Shaping a minibinder for an MmcQ/YjbR family protein

The starting design is a helical minibinder of 63 residues, modelled with its first helix lying against the target, an MmcQ/YjbR family DNA-binding protein from Alphaproteobacteria.

Target sequence: MTPDELREIVLAFPGAEEGVSYGQPSFKVNGKFFTRLRREDQSVVLLDVSHDEREMLMEAEPATFHITPHYKDYPSVLARIGTLHPGSLRNFLDRRWRKIAPRKLVKARDAGA

Starting binder sequence: RPEISRDEEPWISEYFFPAVEKGRAEEALRELLREESRESIARFLLRVNPRWRRYVALLRRIR

The two are predicted to dock like this:
């Protein structure tokens, strides 16, 4: 996917807001870190991904999933958007969104689904 | 002021580390201070990399 497609997918989540931190675009929900696009390698930051799941993802799709040393001890994985499927992105973001969004917003979305 | 969360630590670490390697640690700390409290930055430095203790001393000297 392209950076614009990534941005569209992220901002489709209720309460998602785009901002800038330390000179780079970042996305928040409920004032909490949702994700960002890394300019260094065009990777999206996927939070709430266990060390075990990350290892499986990197083994299965090493062209897509990777980490840097800075992420080693955190439950996160990096995914290059050039090869990441949009459906996979939505699934990872939905997990994070449900964790950080206000309960009323999550309940409202579930009721409308 | 929001404090640096654990979710943001790897990304802020990736911002700070290259600046340190280029000899621009003070400039990077000033940028962090624009968005984060001095106390939050000190905790971040010590938690992420024990060798960054020396930058806590530099942080204290910044106005």
């Amino acid at each position: 996917m392209t950076p614009d497609e990534l941005r569209e997918i992220v901002l489709a989540f209720p309460g998602a807001e785009e901002g800038v931190s330390y000179g780079q675009p970042s996305f928040k929900v409920n004032g909490k870190f949702f994700t960002r696009l890394r300019r260094e390698d065009q990777s999206v930051v996927l939070l709430d991904v266990s060390h075990d799941e990350r290892e499986m993802l990197m083994e299965a799709e090493p062209a897509t999933f990777h980490i840097t040393p800075h992420y080693k001890d955190y439950p996160s994985v990096l995914a290059r958007i050039g090869t990441l499927h949009p459906g996979s992105l939505r699934n990872f973001l939905d997990r994070r969104w449900r964790k950080i969004a206000p309960r009323k917003l999550v309940k409202a979305r579930d009721a409308g689904a | 002021r929001p404090e640096i969360s654990r979710d943001e630590e790897p990304w802020i670490s990736e911002y700070f580390f290259p600046a340190v390697e280029k000899g621009r640690a003070e400039e990077a700390l000033r940028e962090l201070l624009r968005e984060e409290s001095r106390e939050s930055i000190a905790r971040f430095l010590l938690r992420v990399n024990p060798r960054w203790r020396r930058y806590v001393a530099l942080l204290r000297r910044i106005r």

Along that helix, the binder's Trp11, Ile12 and Tyr15 gather around the target's Tyr22, while the binder's Pro10 rests against the target's His70, Tyr71 and Tyr74. Binder Asp7 forms a salt bridge with target Arg96, and binder Glu14 pairs with target Arg36 and Arg38. The second helix and the loop after it also reach target Tyr22.

Every structure and every change in binding described here comes from computation, not measurement. Mutations are always in the binder, and each mutant is compared with the parent sequence, meaning the best design up to that point.

Does Ser5→Arg weaken predicted binding? Yes, it does. Ser5 lies in the loop before the binder's first helix and has no lasting contact with the target. With arginine there, the binder cannot be placed reliably, so there are no contacts to explain the loss. The parent sequence stays as it is.

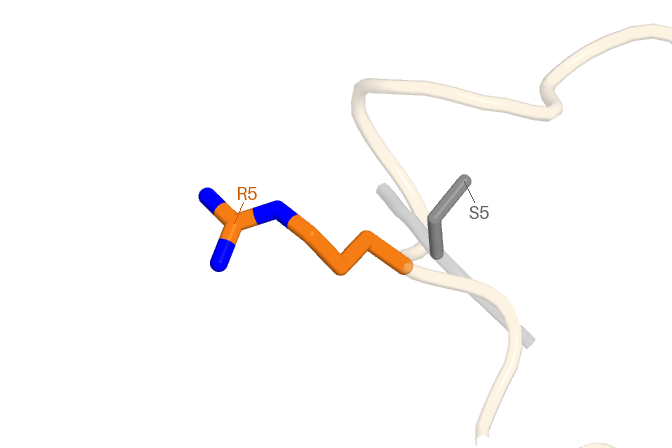
Ser5→Arg, with the old side chain in gray and the new in orange; target residues are blue in close-ups, but none is near enough to appear here. Dashes in these pictures mark polar contacts in a single prediction; the discussion ignores those that don't recur across predictions.

Could you check whether Ser13→Lys gives the target a stronger partner than the parent sequence? No, the prediction is an equivalent one. In the first helix, serine touches and hydrogen bonds to the target's His70. Lysine still leans on that ring but bonds to target Tyr74 instead, and binder Glu14 loses its salt bridge to target Arg36. The changes seem to balance, and the mutant is set aside.

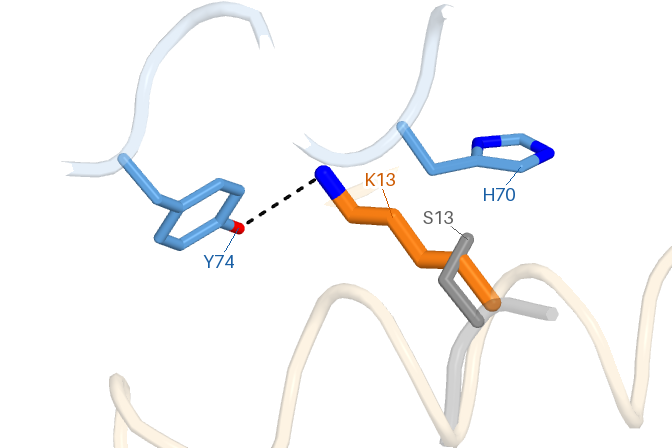
Ser13→Lys beside the target's His70 and Tyr74.

Can you tell whether Glu8→Asp with Glu14→Ala damages the interface? Yes, binding is predicted to suffer. In the parent's first helix, Glu8 lies against target Phe33, while Glu14 pairs with target Arg36 and Arg38 and hydrogen bonds to target Thr68. The mutant has no dependable placement. Removing an acid from beside those arginines is a plausible cause, though the shorter side chain at position 8 may also matter. Neither mutation is kept.

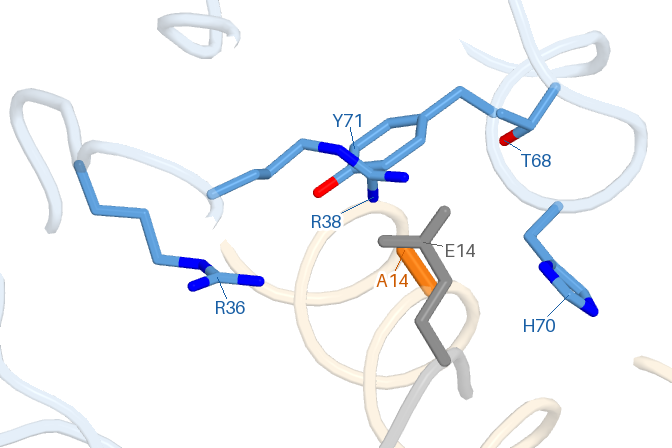
Glu14→Ala with the target's Arg36, Arg38, Thr68, His70 and Tyr71.

Does Phe17→Asp weaken binding? No, it is predicted to strengthen it. Phenylalanine at this first-helix position simply rests on the target's His70, whereas aspartate keeps the contact and adds a hydrogen bond. A carboxylate may suit the polar histidine ring better than a hydrophobic group does. The gain comes even though binder Ser13 loses its hydrogen bond to that histidine and binder Glu14 its salt bridge to target Arg36. This mutant becomes the parent sequence.

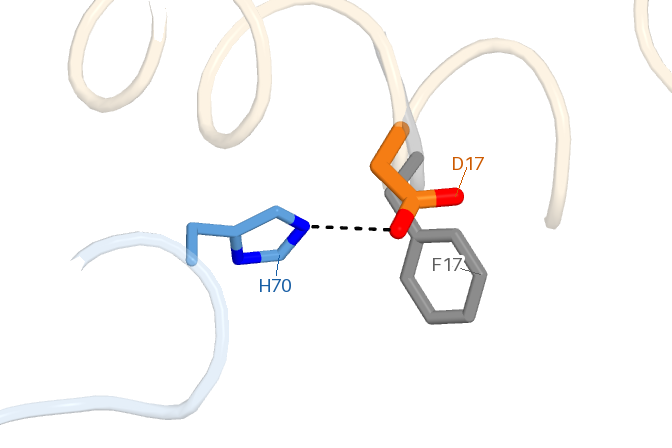
Phe17→Asp next to the target's His70.

Would Pro10→Met with Glu14→Asn give the target a stronger partner? No, a far weaker one is predicted. The parent's Pro10 nestles against target Tyr71 and Tyr74, and its Glu14 bonds to target Arg38 and Thr68. No trustworthy complex emerges for the mutant. Losing either the compact proline ring or the negative charge could be responsible, and both mutations are dropped.

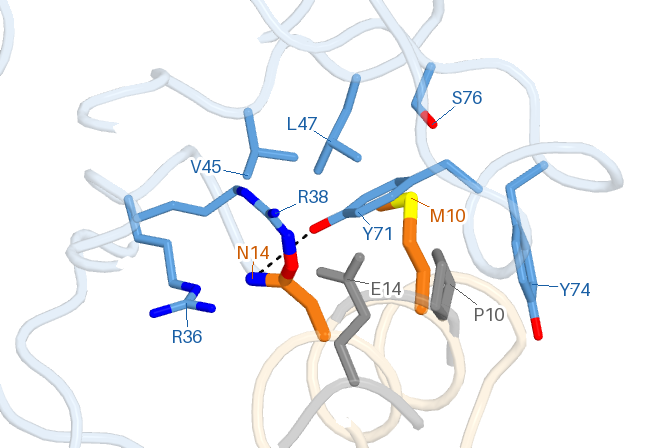
Pro10→Met and Glu14→Asn among target residues including Arg36, Arg38, Tyr71 and Tyr74.

Would you be able to tell whether Asp7→Ser damages the interface? Yes, predicted binding suffers badly. Asp7, near the start of the binder's first helix, lies against the target's Arg96 and forms a salt bridge with it. Serine is short and neutral, and with it the binder finds no convincing position. Since nothing else is mutated, the charge pairing looks like an important anchor. Asp7 stays.

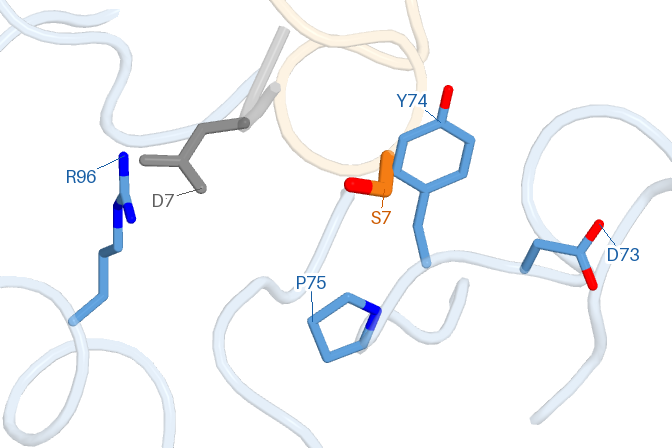
Asp7→Ser, with the mutant laid onto the parent's pose, near the target's Asp73, Tyr74, Pro75 and Arg96.

Do Ser5→Arg, Trp11→Leu and Ser13→Lys together weaken binding? No, they strengthen it in the prediction. Tryptophan spreads across the target's Ser21, Tyr22, Gln24, Phe33 and Arg36, whereas leucine settles among the rings of target Tyr22, Phe33 and Tyr71. Binder Arg5 now touches target Lys32, and position 13 shifts from target His70 to Tyr74. Binder Asp7 gains a salt bridge to target Lys99, and binder Glu8 gains hydrogen bonds to target Tyr22 and the Phe33 backbone.

The smaller leucine may let the helix seat more snugly. Neither companion mutation helps alone in the earlier parent, but leucine is not tested alone here, so the credit belongs to the set. All three are carried forward.

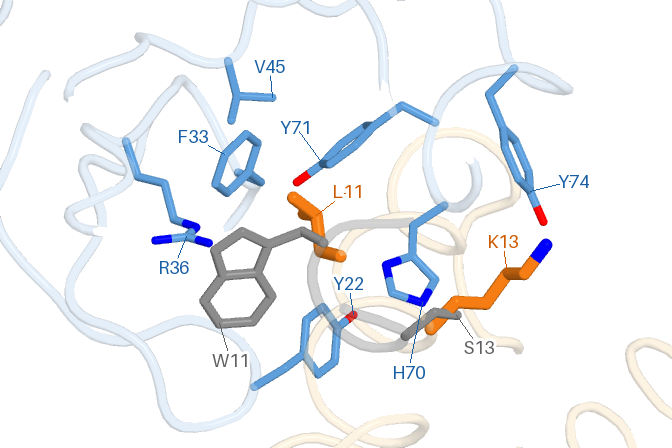
Trp11→Leu and Ser13→Lys with target residues including Tyr22, Phe33, His70, Tyr71 and Tyr74.

Could you check whether Glu35→Arg makes a stronger partner than the parent sequence? No, it is modelled as a weaker one. From the binder's second helix, Glu35 hydrogen bonds to the backbone of target Tyr22 and pairs with target Lys28. Arginine bonds to the backbone of target Val20 instead and puts a positive charge near that lysine. Repulsion and the displaced hydrogen bond probably both count against it, and Glu35 is retained.

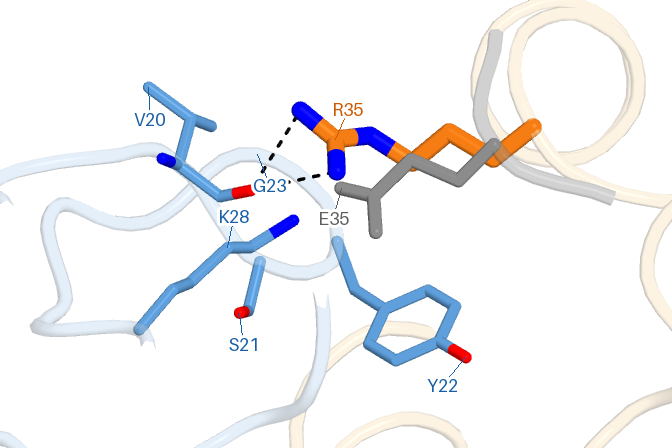
Glu35→Arg near the target's Val20, Ser21, Tyr22, Gly23 and Lys28.

Can you tell whether Lys13→His with Glu35→Ile harms the interface? Yes, binding is expected to suffer. Histidine moves position 13 from the target's Tyr74 to His70. Isoleucine still touches target Tyr22, but its side chain can neither hydrogen bond to the backbone there nor pair with target Lys28. Those lost polar contacts are a reasonable explanation, although the histidine may contribute. The parent sequence is unchanged.

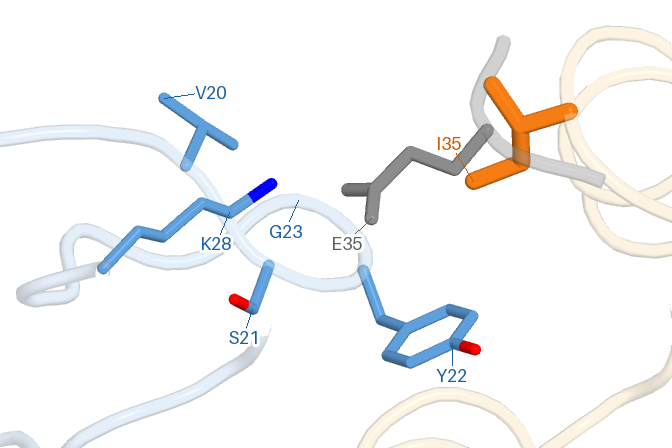
Glu35→Ile with target residues including Ser21, Tyr22 and Lys28.

Do Arg6→Lys and Leu11→Phe weaken predicted binding? Yes, by a wide margin. Position 6 in the first helix only grazes the target's Tyr74 with either side chain. Phenylalanine gives up leucine's contact with target Tyr71 and extends to target Ser21, Gln24, Ser26 and Arg36. Binder Asp7 also loses target Lys99, and binder Glu8 its bond to the target's Phe33 backbone. This suggests that the ring unseats the helix, though its effect is not isolated. Both mutations are discarded.

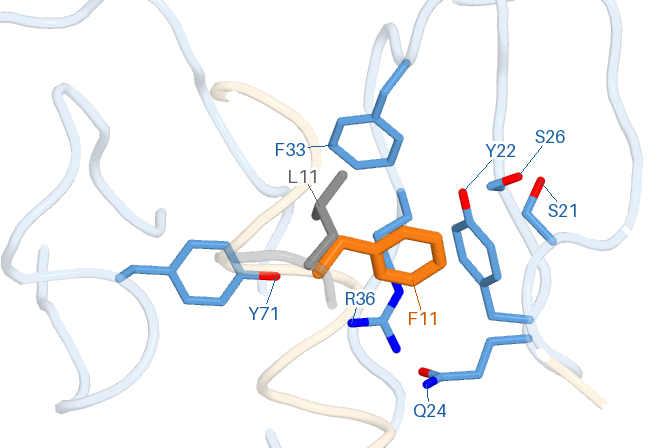
Leu11→Phe among the target's Ser21, Tyr22, Gln24, Ser26, Phe33, Arg36 and Tyr71.

Would Leu11→Tyr give the target a stronger partner? No, the computed result is a much weaker one. Leucine fits between the target's Tyr22, Phe33 and Tyr71, while the tyrosine mutant cannot be positioned with any certainty. Here the loss traces to position 11 alone, probably because a large, rigid ring fits this space less well than a branched aliphatic group. Leu11 remains.

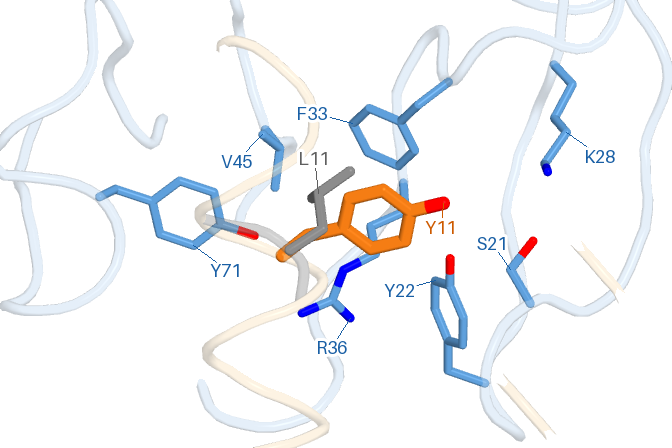
Leu11→Tyr with target residues including Tyr22, Phe33, Arg36 and Tyr71.

Would you be able to tell whether Glu36→Val damages the interface? No, it is predicted to benefit binding. In the loop after the binder's second helix, glutamate touches and hydrogen bonds to the target's Tyr22, whereas valine hardly reaches it. The contacts do not explain why this should help. Val36 joins the parent sequence.

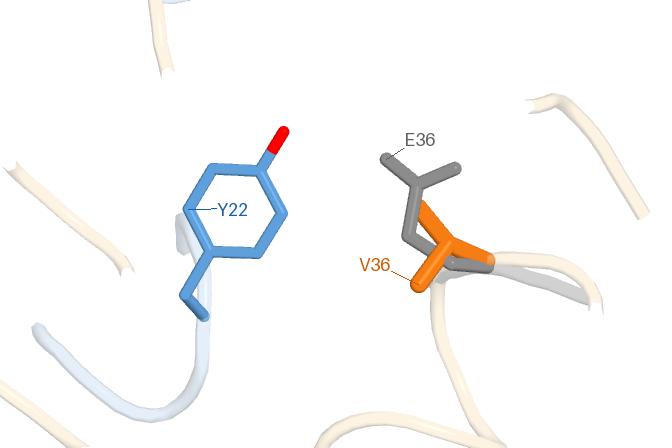
Glu36→Val beside the target's Tyr22.

Do Arg5→Asp, Leu11→Phe and Val36→Met weaken binding? Yes, the predicted loss is large. Aspartate trades arginine's contact with target Lys32 for a hydrogen bond to the target's Phe33 backbone, and methionine lies more fully against target Tyr22. Phenylalanine again leaves target Tyr71, and again binder Asp7 loses target Lys99 and binder Glu8 its backbone bond. The repetition casts suspicion on position 11 without clearing the other mutations. None is kept.

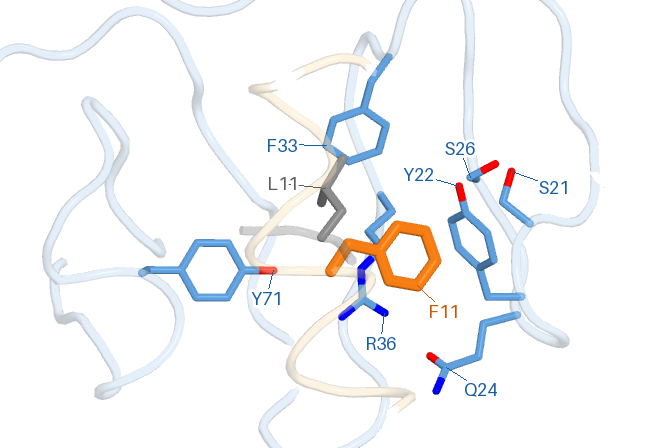
Leu11→Phe in this mutant, with target residues including Tyr22, Gln24, Phe33, Arg36 and Tyr71.

Could you check whether Leu46→Glu gives the target a stronger partner? No, an equivalent one is expected. Position 46 is in the binder's third helix, and neither side chain keeps up any contact with the target, which probably explains why even a new charge matters so little. The parent sequence keeps leucine.

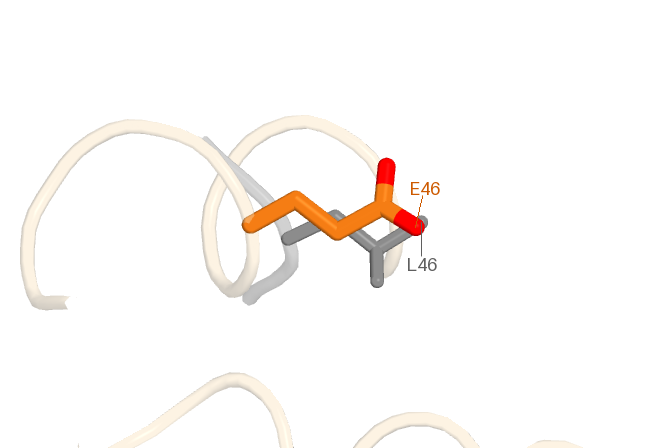
Leu46→Glu, with no target residue near enough to be drawn.

Can you tell whether Tyr15→Phe with Leu32→Ile damages the interface? No, predicted binding benefits. In the first helix, phenylalanine covers the target's Tyr22, Gly23 and Gln24 just as tyrosine does, so the hydroxyl appears dispensable. In the second, isoleucine touches target Tyr22 more lightly than leucine. The salt bridge from binder Glu35 to target Lys28, which comes and goes between models, reappears. The gain cannot be assigned to either mutation, and both are carried forward.

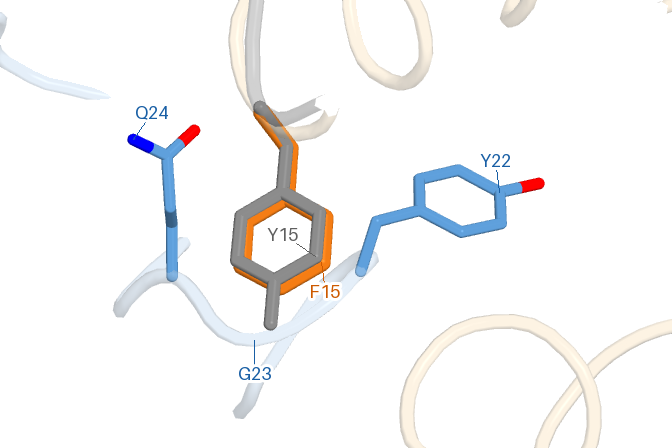
Tyr15→Phe against the target's Tyr22, Gly23 and Gln24.

Do Pro10→Leu and Lys13→Val weaken predicted binding? Yes, severely. The parent's Pro10 sits against target Tyr71 and Tyr74, and its Lys13 runs along target His70 and Tyr74. The mutant yields no reliable arrangement to inspect. As with the earlier methionine, a longer side chain may fail to match proline's fit, but valine, which is less at home in helices than lysine, could also be the cause. Both are dropped.

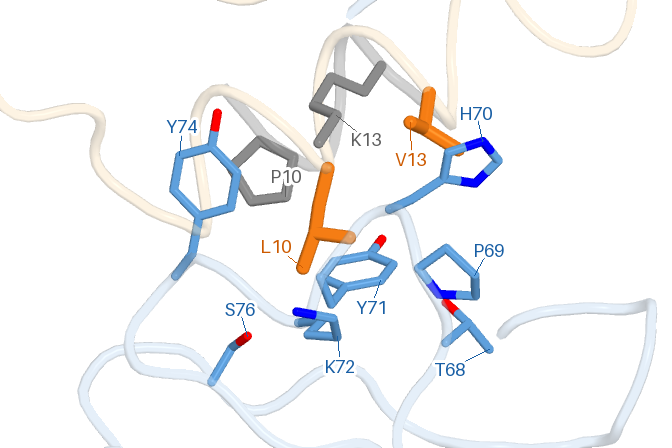
Pro10→Leu and Lys13→Val, with the mutant laid onto the parent's pose, near target residues including His70, Tyr71 and Tyr74.

Would Asp7→Tyr with Leu11→Trp make a stronger partner than the parent sequence? No, it is modelled as far weaker. Tyrosine abandons aspartate's salt bridges to the target's Arg96 and Lys99 and lies against target Tyr71 and Tyr74, with a backbone hydrogen bond to target His70. Tryptophan leaves target Tyr71 and bonds to the target's Ser21 backbone. The helix appears to have shifted, and its new contacts seem a poor exchange for the old. The mutant is set aside.

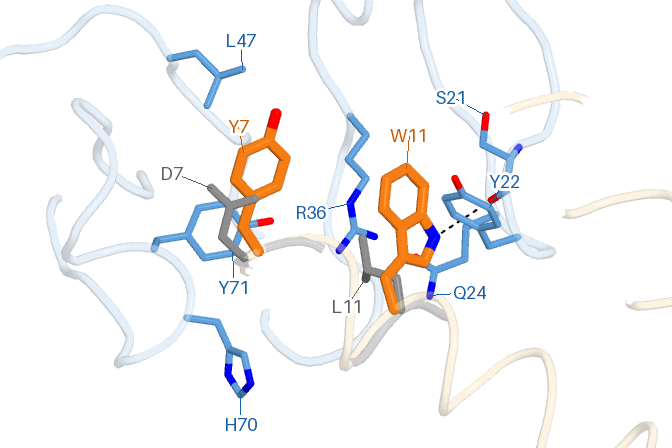
Asp7→Tyr and Leu11→Trp, with the parent laid onto the mutant's pose, near target residues including Ser21, Tyr22, His70 and Tyr71.

Would you be able to tell whether Asp7→Trp harms the interface? Yes, binding is predicted to suffer greatly. A bulky, neutral ring cannot replace aspartate's salt bridges to the target's Arg96 and Lys99, and the mutant's placement is left uncertain. Because small serine also fares badly here, the missing charge is a likelier explanation than size alone. Asp7 is retained.

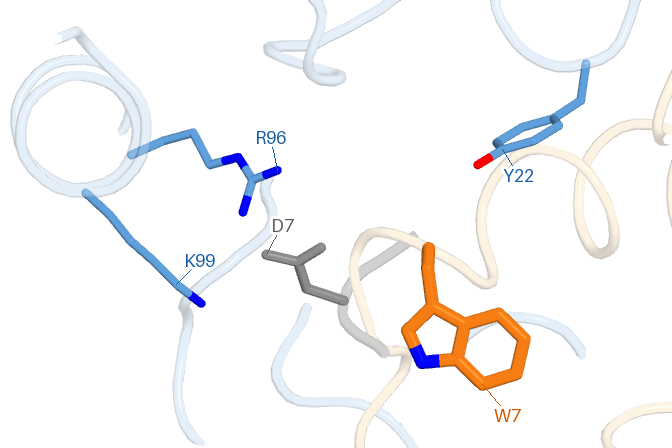
Asp7→Trp, with the mutant laid onto the parent's pose, near the target's Tyr22, Arg96 and Lys99.

Does Glu35→Asp weaken binding? No, predicted binding looks unaffected. The shorter acid loses the salt bridge to target Lys28 and the contact with target Ser21, but still touches target Tyr22 and hydrogen bonds to its backbone. Arginine and isoleucine both lack that hydrogen bond, so it may matter more than the salt bridge. With no clear gain, Glu35 stays.

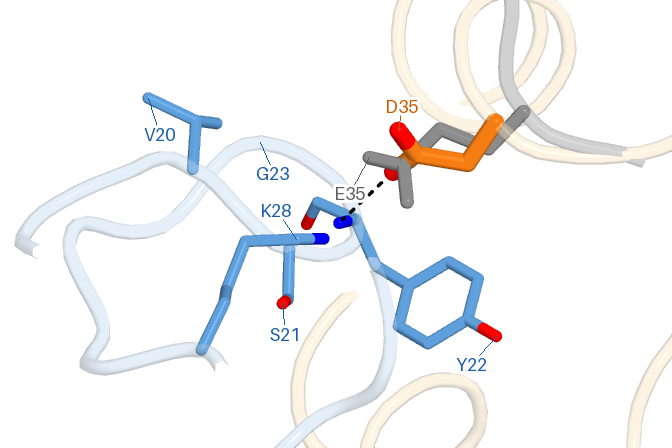
Glu35→Asp near the target's Val20, Ser21, Tyr22, Gly23 and Lys28.

The best design overall carries Ser5→Arg, Trp11→Leu, Ser13→Lys, Tyr15→Phe, Phe17→Asp, Leu32→Ile and Glu36→Val. It is predicted to bind far better than the starting design, and its interface is modelled with confidence.

Final binder sequence: RPEIRRDEEPLIKEFFDPAVEKGRAEEALREILREVSRESIARFLLRVNPRWRRYVALLRRIR

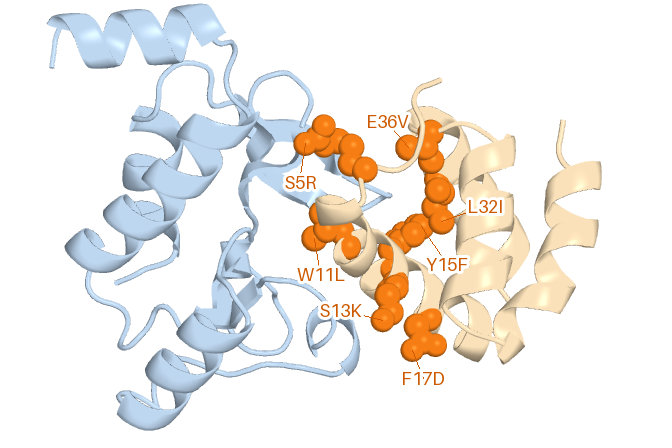
The whole final complex, with the target in pale blue, the binder in pale orange and the side chains that differ from the start as orange spheres.

The predictions favor a binder whose first helix sets compact hydrophobic side chains among the target's aromatic rings. At binder position 11 they favor leucine, between target Tyr22, Phe33 and Tyr71, with binder Ile12 and Phe15 also covering target Tyr22. Proline at binder position 10 appears to suit target Tyr71 and Tyr74, although it is only ever replaced alongside another mutation.

Around that core, the predictions favor acids. The clearest case is binder Asp7, facing target Arg96 and Lys99. Binder Asp17 offers target His70 a hydrogen bond, and either acid at binder position 35 reaches the target's Tyr22 backbone. Binder Glu14, facing target Arg36 and Arg38, also looks worth keeping, though that evidence comes from paired mutations. Elsewhere in the binder, position 13 accepts serine or lysine, position 46 accepts leucine or glutamate, and valine is preferred to glutamate at position 36 for reasons the contacts leave open.

What the predictions disfavor in the binder is an aromatic ring at position 11, a neutral residue at position 7, a positive charge at position 35 and, less certainly, the loss of Pro10 or Glu14.